Substitutions in a minibinder against the tail terminator

The starting design is a 64-residue minibinder that sits on its target, the tail terminator, mainly through helices 1 and 3.

Target sequence: MTDLHDREAPDSEDFVVHWLAPLLRSATERETDDVLPFAVVQQISGDDDVDTGTAEDAIQVDWFDRARDGMEAAQRSKLTAREGHRRMLLLAHDLPAIEVSDGTTVGADYLTTTMKPTRMPYADEKIVRYVSRYRLGTSFVAAP

Starting binder sequence: SRPEAIAPVFPPLRADLKEMLEAKRAGEPFEGEDEIKDYISALRGLSPVAGERAVQLYERVKRA

Folding the sequences together gives this model.
Amino acid sequence: MTDLHDREAPDSEDFVVHWLAPLLRSATERETDDVLPFAVVQQISGDDDVDTGTAEDAIQVDWFDRARDGMEAAQRSKLTAREGHRRMLLLAHDLPAIEVSDGTTVGADYLTTTMKPTRMPYADEKIVRYVSRYRLGTSFVAAP
Amino acid sequence: SRPEAIAPVFPPLRADLKEMLEAKRAGEPFEGEDEIKDYISALRGLSPVAGERAVQLYERVKRA
């Protein structure tokens, strides 16, 4: 069966949002009043190969937290980012297949870390941002 | 499962599959299928899931 005509790169952002959901709230953008902790998932670059029907996407995850549980914001956010990173490493280990919002099932072929959680500047001094980056390999899925 | 070992193998596998497809389109024999099978075997040894994904990709490219 010829699949490539009706196939497309999966929504890697939505896939990662679904993967992170058991750990913390996440989305592809954050509103100022969203409850912390929170993760923002963004695809920051990517390459599709229509010949093989595969994709490799650069994924950034921003981890946000604040002072809580007897910890200052920097300490609390570092722990949140480390927990989030551990869950991303579990993605690389398990290579899960997940049904995402558009009804397609996306599976990871591989994931590598290109930047471990690193503190980055943020405008609200009460919130501390950590950023990590990954390279995520997927295969095309049936177009919705 | 050793996820750090999977990531170096899957991209070269993808590159070889692309060469196989290009040879097919040109009507030329492809000489690298043993190498493709070696990558698939390596992935299977690292993770059954990765191996299954690699087999599925290989079969799809063969039929394209």
């Amino acid at each position: 069966m010829t699949d490539l005509h009706d196939r497309e790169a999966p929504d890697s952002e939505d896939f990662v949002v679904h993967w992170l959901a058991p750990l913390l709230r996440s989305a592809t953008e954050r509103e100022t009043d969203d409850v912390l902790p929170f993760a923002v998932v963004q695809q920051i670059s990517g390459d599709d190969d229509v010949d093989t029907g595969t994709a490799e996407d650069a994924i950034q995850v921003d981890w946000f937290d604040r002072a809580r549980d007897g910890m200052e914001a920097a300490q609390r956010s570092k722990l949140t980012a480390r927990e989030g990173h551990r869950r991303m490493l579990l993605l690389a280990h398990d290579l899960p297949a997940i049904e995402v919002s558009d009804g397609t099932t996306v599976g990871a072929d591989y994931l590598t870390t290109t930047m471990k959680p690193t503190r980055m500047p943020y405008a609200d001094e009460k919130i501390v941002r950590y950023v990590s980056r990954y390279r995520l390999g997927t295969s095309f899925v049936a177009a919705p | 499962s050793r996820p750090e070992a999977i990531a170096p193998v899957f991209p070269p596998l993808r590159a070889d599959l692309k060469e196989m497809l290009e040879a097919k389109r040109a009507g030329e024999p492809f000489e690298g299928e043993d190498e493709i099978k070696d990558y698939i075997s390596a992935l299977r040894g690292l993770s059954p899931v990765a191996g299954e994904r690699a087999v599925q990709l290989y079969e799809r490219v063969k039929r394209a």

Binder helix 1 runs from the target's Ala92 and His93, across the strand residues Asp109 and Tyr110, to an acidic patch at Asp49 and Asp51. Helix 3 lies against the target's Leu95, Gly107, Thr54 and Thr52. All structures and all effects of sequence changes are computed, not measured. Each mutant is built from and compared with the reference, the best design so far, and substitutions always refer to the binder.

1. P3N/R14Y. In helix 1, Pro3 rests on target Ala92 and His93. Arg14 lies against target Thr54 and Tyr110, forms a salt bridge with Asp109, and hydrogen-bonds to Tyr110 and the backbone of Ala55 and Thr138. The predicted effect is weaker binding. The mutant has no reliable placement. Tyrosine cannot reproduce arginine's charge or spread of hydrogen bonds, a plausible cause, though P3N may contribute.

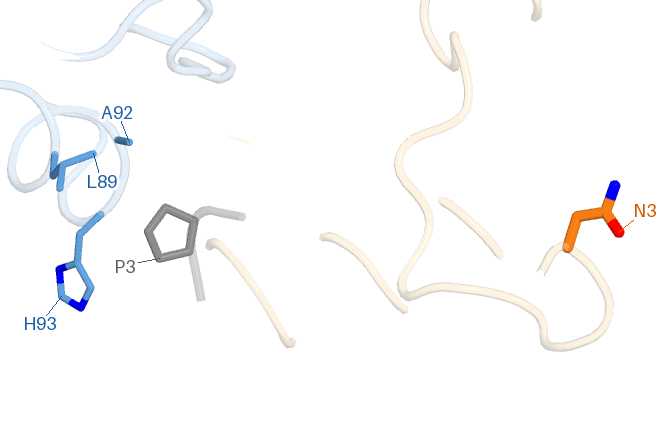
P3N overlaid on the reference pose near target Ala92 and His93, with the old side chain gray, the new one orange and target residues blue. These views use one predicted model apiece and draw its polar contacts as dashes; the discussion ignores those that don't recur across predictions.

2. R14Y/Q56E. Arg14, with its network around target Asp109, is now replaced alongside Gln56, a helix 3 residue with no steady target contact. Introducing the pair lowers predicted affinity. The new contacts are uncertain. R14Y is common to this mutant and the previous one, which points to the arginine without isolating it.

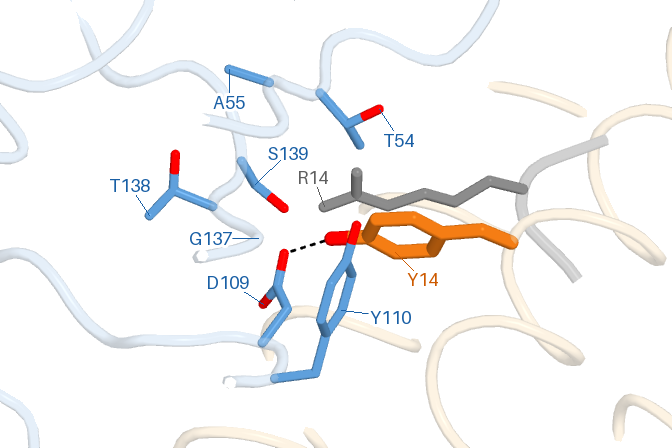
R14Y with target Thr54, Ala55, Asp109, Tyr110 and Thr138.

3. P3S/F10Y. Pro3 touches target Ala92 and His93, while Phe10, further along helix 1, lies on target Asp109 and Tyr110. Modelled against the target, this is a regression from the reference. No clear binding mode emerges. Serine may loosen the start of the helix, or the added tyrosine hydroxyl may be costly to bury.

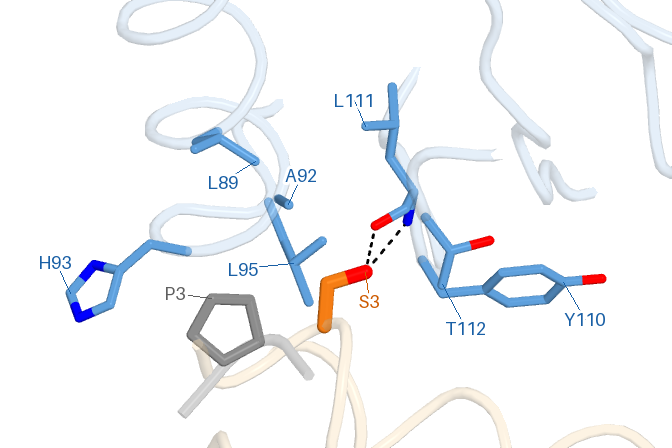
P3S with target Leu89, Ala92 and His93.

4. K18R/E52K. Lys18 in helix 1 forms salt bridges with target Asp49 and Asp51, and Glu52 in helix 3 has no lasting target partner. Binding is expected to get weaker. The pose is unresolved, so contacts offer no explanation. Position 18 stays positive, leaving arginine's different shape or the charge reversal at 52 as candidates.

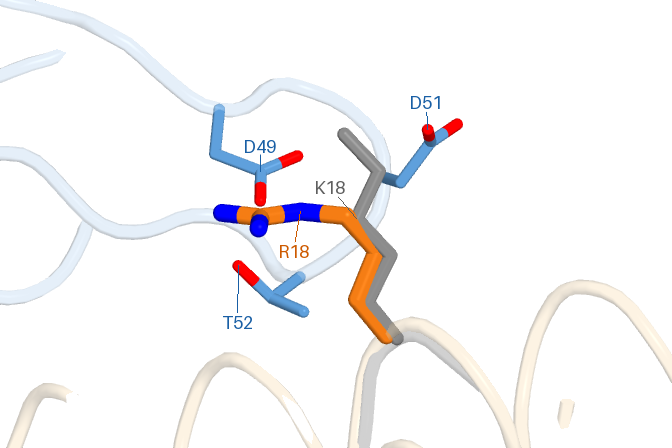
K18R overlaid on the reference pose near target Asp49, Asp51 and Thr52.

5. S47D/R53K. The loop residue Ser47 grazes target Leu95. Arg53 in helix 3 lies over target Gly107 and hydrogen-bonds to the backbone of Leu95 and Ala108. These substitutions reduce computed affinity. The mutant cannot be placed with confidence. Lysine may fail to span the backbone groups that arginine reaches, and aspartate may be a poor neighbor for a leucine.

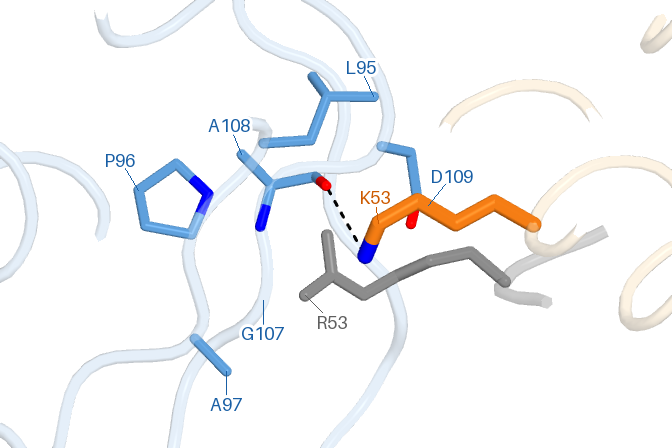
R53K with target Leu95, Gly107 and Ala108.

6. P3L/P12K. Of these helix 1 prolines, Pro3 meets target Ala92 and His93, while Pro12 makes no consistent contact. The prediction is a step back from the reference. The new interface is undefined. Every Pro3 replacement so far accompanies a loss, so its compact ring may suit this spot, but each comes with another substitution.

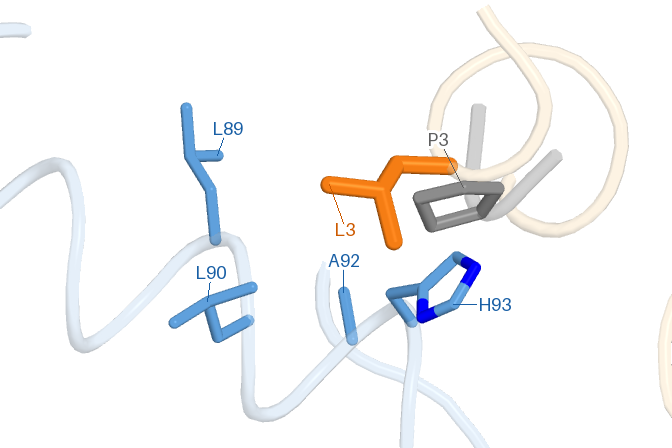
P3L with target Leu89, Leu90, Ala92 and His93.

7. P11I/V49I. Pro11 in helix 1 sits against target Tyr110, and Val49 in helix 3 against target Leu95. The predicted effect is much stronger binding, and this mutant becomes the reference. Ile11 keeps the Tyr110 contact, Ile49 only brushes target Asp94 and Leu95, and binder Ala7 leaves target Thr112. These contacts do not explain so large a gain. Replacing a proline restores a backbone hydrogen-bond donor and may steady helix 1 near Arg14, although neither substitution is tested alone.

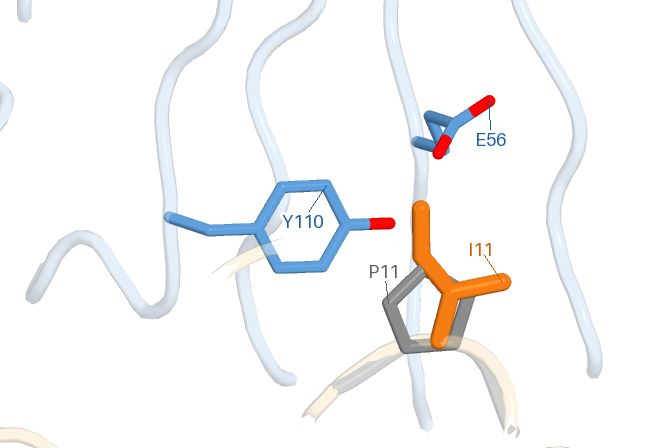
P11I with target Glu56 and Tyr110.

8. K18N/A64G. Lys18 pairs with target Asp49 and Asp51 and also touches Thr52, while the C-terminal Ala64 just reaches target Thr2. Introducing the pair sharply lowers predicted affinity. Asn18 hydrogen-bonds to Asp49 in place of the salt bridges, and Gly64 holds no steady contact. Binder Arg14 also loses its salt bridge to target Asp109 and its bond to the Thr138 backbone. Removing a positive charge from the acidic patch may therefore shift helix 1 more widely.

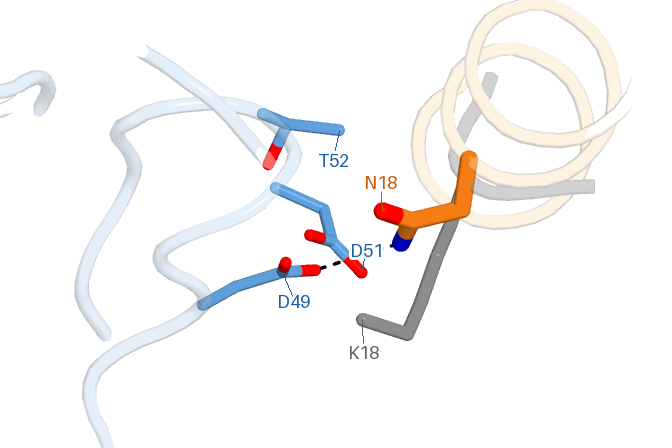
K18N with target Asp49, Asp51 and Thr52.

9. A50F/V61Q. In helix 3, Ala50 lightly touches target Leu95, and Val61 leans on target Thr52. The computed result is a large regression from the reference. No dependable pose results. Phenylalanine may be too bulky for the space beside Leu95, or glutamine may give up useful nonpolar packing.

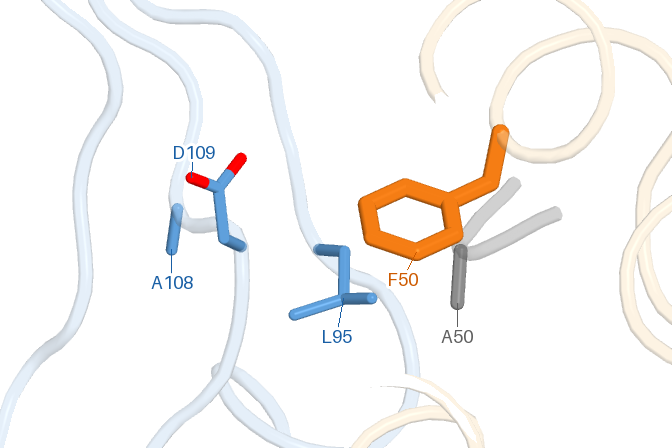
A50F with target Leu95, Ala108 and Asp109.

10. A7G/R53E. Ala7 in helix 1 now rests on target Tyr110, and Arg53 bonds to the backbone of target Leu95 and Ala108. Binding is expected to get much weaker. The mutant's position is uncertain. Glutamate cannot donate those hydrogen bonds and would bring negative charge near target Asp109, a likely penalty, while glycine may destabilize the helix.

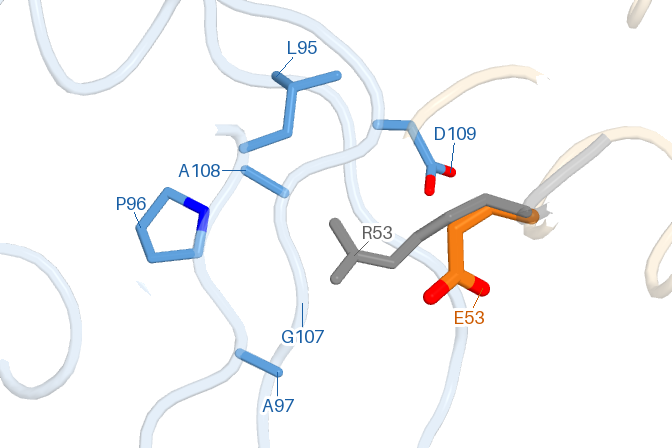
R53E overlaid on the reference pose near target Leu95, Ala108 and Asp109.

11. A7L/I49V. Ala7 contacts target Tyr110, and Ile49, here returned to valine, skims target Asp94 and Leu95. The pair greatly reduces modelled affinity. New contacts cannot be assigned. Leucine may crowd Tyr110, or Ile49 may matter more than its light contacts suggest. Losses with both glycine and leucine at position 7 fit a preference for alanine without establishing it.

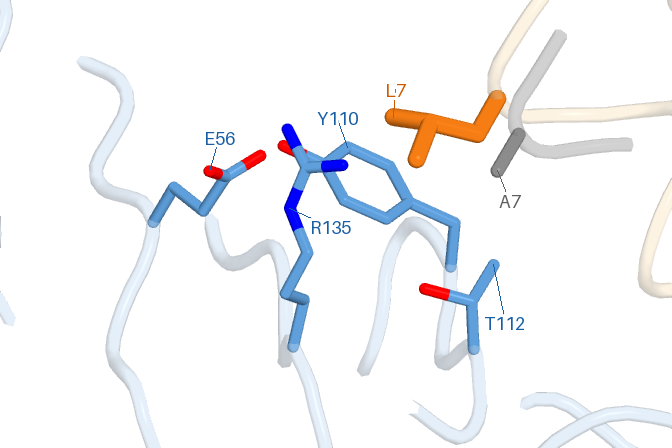
A7L with target Glu56, Tyr110, Thr112 and Arg135.

12. R53K/L57F. Arg53 holds the target backbone at Leu95 and Ala108, and Leu57, a helical turn away, covers target Thr54. This mutant is predicted to fall far below the reference. It has no well-defined placement. The repeated loss with lysine suggests that charge alone is insufficient at 53, though the larger ring at 57 could also interfere.

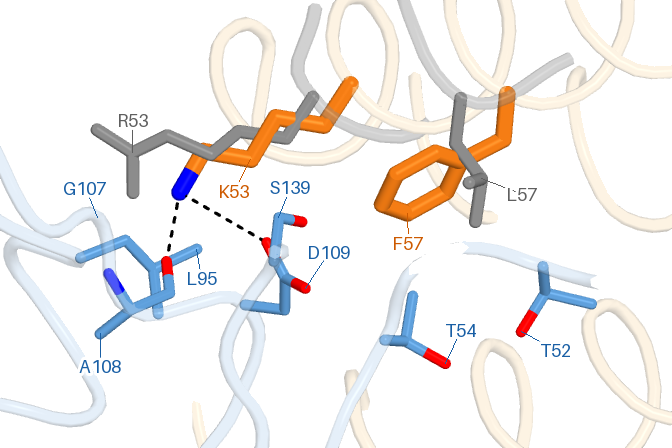
R53K/L57F with target Thr54, Leu95, Gly107 and Ala108.

13. F10L/K18Y. Phe10 lies against target Asp109 and Tyr110, and Lys18 bridges to target Asp49 and Asp51. The computed effect is far weaker binding. The modelled arrangement is too uncertain to read. Tyrosine removes the charge facing the acidic patch and leucine removes a flat aromatic surface, and either could account for the drop.

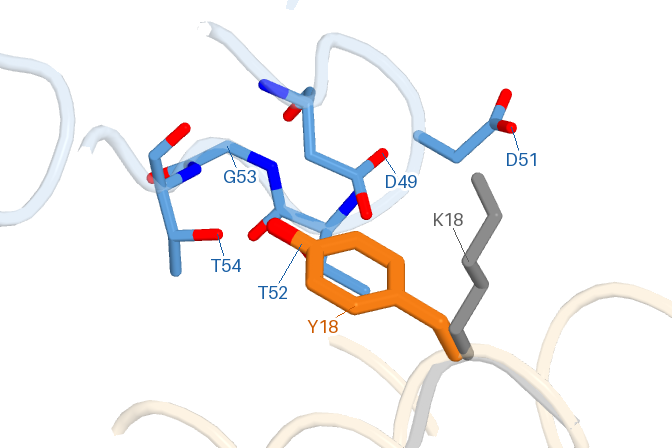
K18Y overlaid on the reference pose near target Asp49, Asp51 and Thr52.

14. Q56E/R60K. In helix 3, Gln56 has no regular target partner, and Arg60 sits near the like charge of target Arg7. Introducing the pair raises predicted affinity, and this mutant becomes the reference. Glu56 hydrogen-bonds to the backbone of target Ala142. Lys60 lies along target Thr2, Asp3 and Leu4 and bonds to the Phe140 backbone. Elsewhere, binder Arg14 gains contact with target Gly137, binder Leu21 meets target Leu4, and binder Arg25 forms a salt bridge with target Asp6. Binder Glu22 is no longer close to target Asp51. Less repulsion and engagement of both ends of the target chain probably explain the gain, which belongs to the pair. Q56E also appears in mutant 2, where losing Arg14 may have masked any benefit.

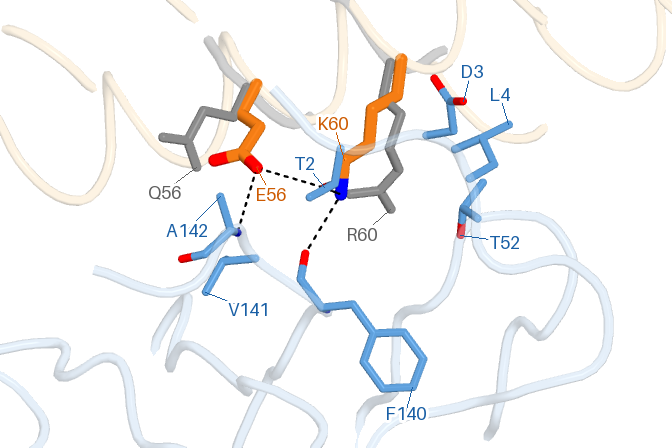
Q56E/R60K with target Thr2, Asp3, Leu4, Phe140 and Ala142.

15. R14K/R53S. Arg14 bonds to target Ala55, Asp109, Tyr110 and Thr138. Arg53 bonds to target Leu95 and Ala108 and touches Gly107, Asp109 and Val141. Modelled against the target, this is a steep regression from the reference. No trustworthy pose remains. Lysine keeps the charge but lacks arginine's broad guanidinium group, and serine is much shorter, so both networks are probably disrupted.

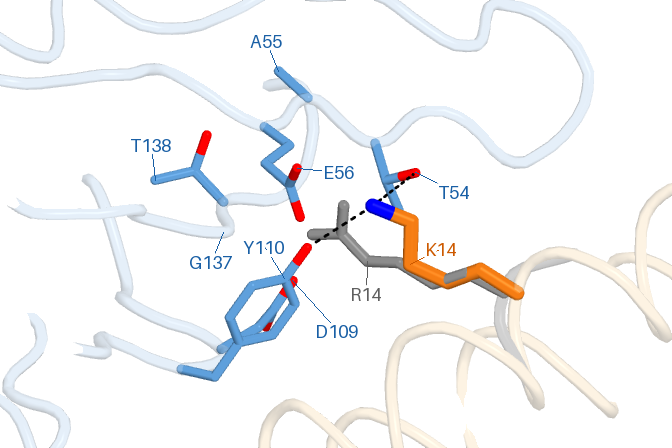
R14K with target Ala55, Asp109, Tyr110 and Thr138.

16. R14P/E56D. Arg14 carries its network around target Asp109 and Tyr110, and Glu56 reaches the backbone of target Ala142. Binding is predicted to become much weaker. The contacts are unresolved. Proline cannot make arginine's bonds and may distort helix 1, while the shorter aspartate may not reach Ala142.

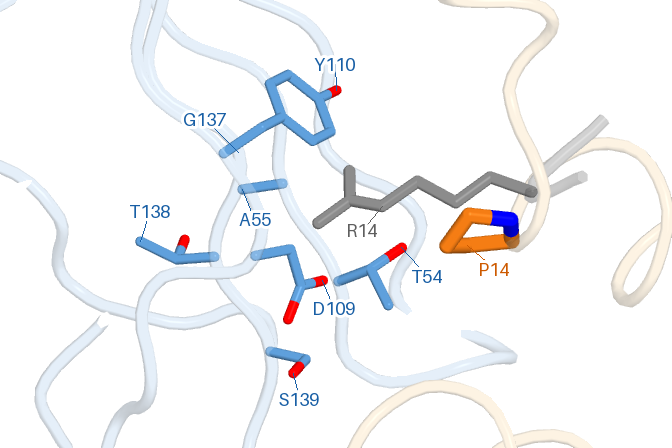
R14P overlaid on the reference pose near target Thr54, Asp109, Tyr110 and Thr138.

17. P3K/K60R. Pro3 sits on target Ala92 and His93, and Lys60 fits between the target's N-terminal residues and Phe140. These substitutions lower computed affinity by a large margin. The binder has no settled position. Restoring Arg60 may bring back the repulsion with target Arg7, though losing Pro3 may also be responsible.

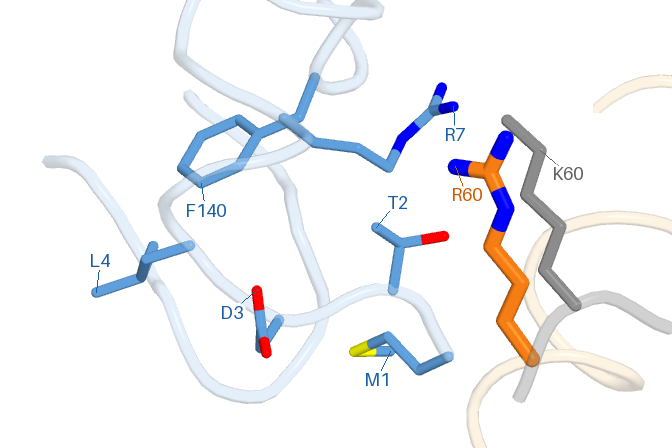
K60R with target Thr2, Asp3, Leu4, Arg7 and Phe140.

The best design overall is mutant 14, which carries P11I/V49I/Q56E/R60K relative to the start. It is predicted to bind far better than the starting design, and its interface is modelled with confidence.

Final binder sequence: SRPEAIAPVFIPLRADLKEMLEAKRAGEPFEGEDEIKDYISALRGLSPIAGERAVELYEKVKRA

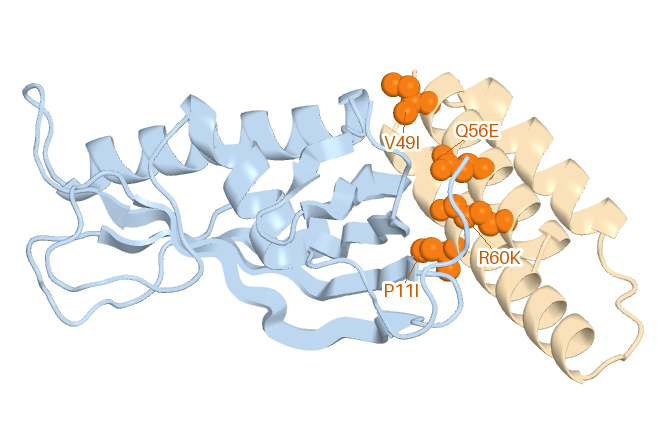
The whole final complex, with the target pale blue, the binder pale orange and side chains that differ from the start shown as orange spheres.

The predictions favor a binder that pairs positive charge with the target's aspartates and offers hydrogen bonds to its exposed backbone. Because every mutant has paired substitutions, preferences at single positions remain inferences. The best supported are arginines at binder positions 14 and 53, the first reaching target Ala55, Asp109, Tyr110 and Thr138, the second the backbone of target Leu95 and Ala108. Binder Lys18 complements target Asp49, and binder Arg25 complements target Asp6 and Asp51.

Around these polar anchors, the favored packing is nonpolar and closely sized: binder Pro3 on target Ala92 and His93, a small Ala7, aromatic Phe10 and branched Ile11 around target Tyr110, Ile49 on target Leu95, and Leu57 on target Thr54. At the target's chain ends, the predictions favor binder Glu56 together with Lys60, accompanied in the final model by a salt bridge from binder Arg63 to target Asp3. They argue against replacing either anchoring arginine, even with lysine, removing the charge at 18, exchanging Pro3, placing proline at 11 or 14, adding bulk at 7, 50 or 57, and returning arginine to 60.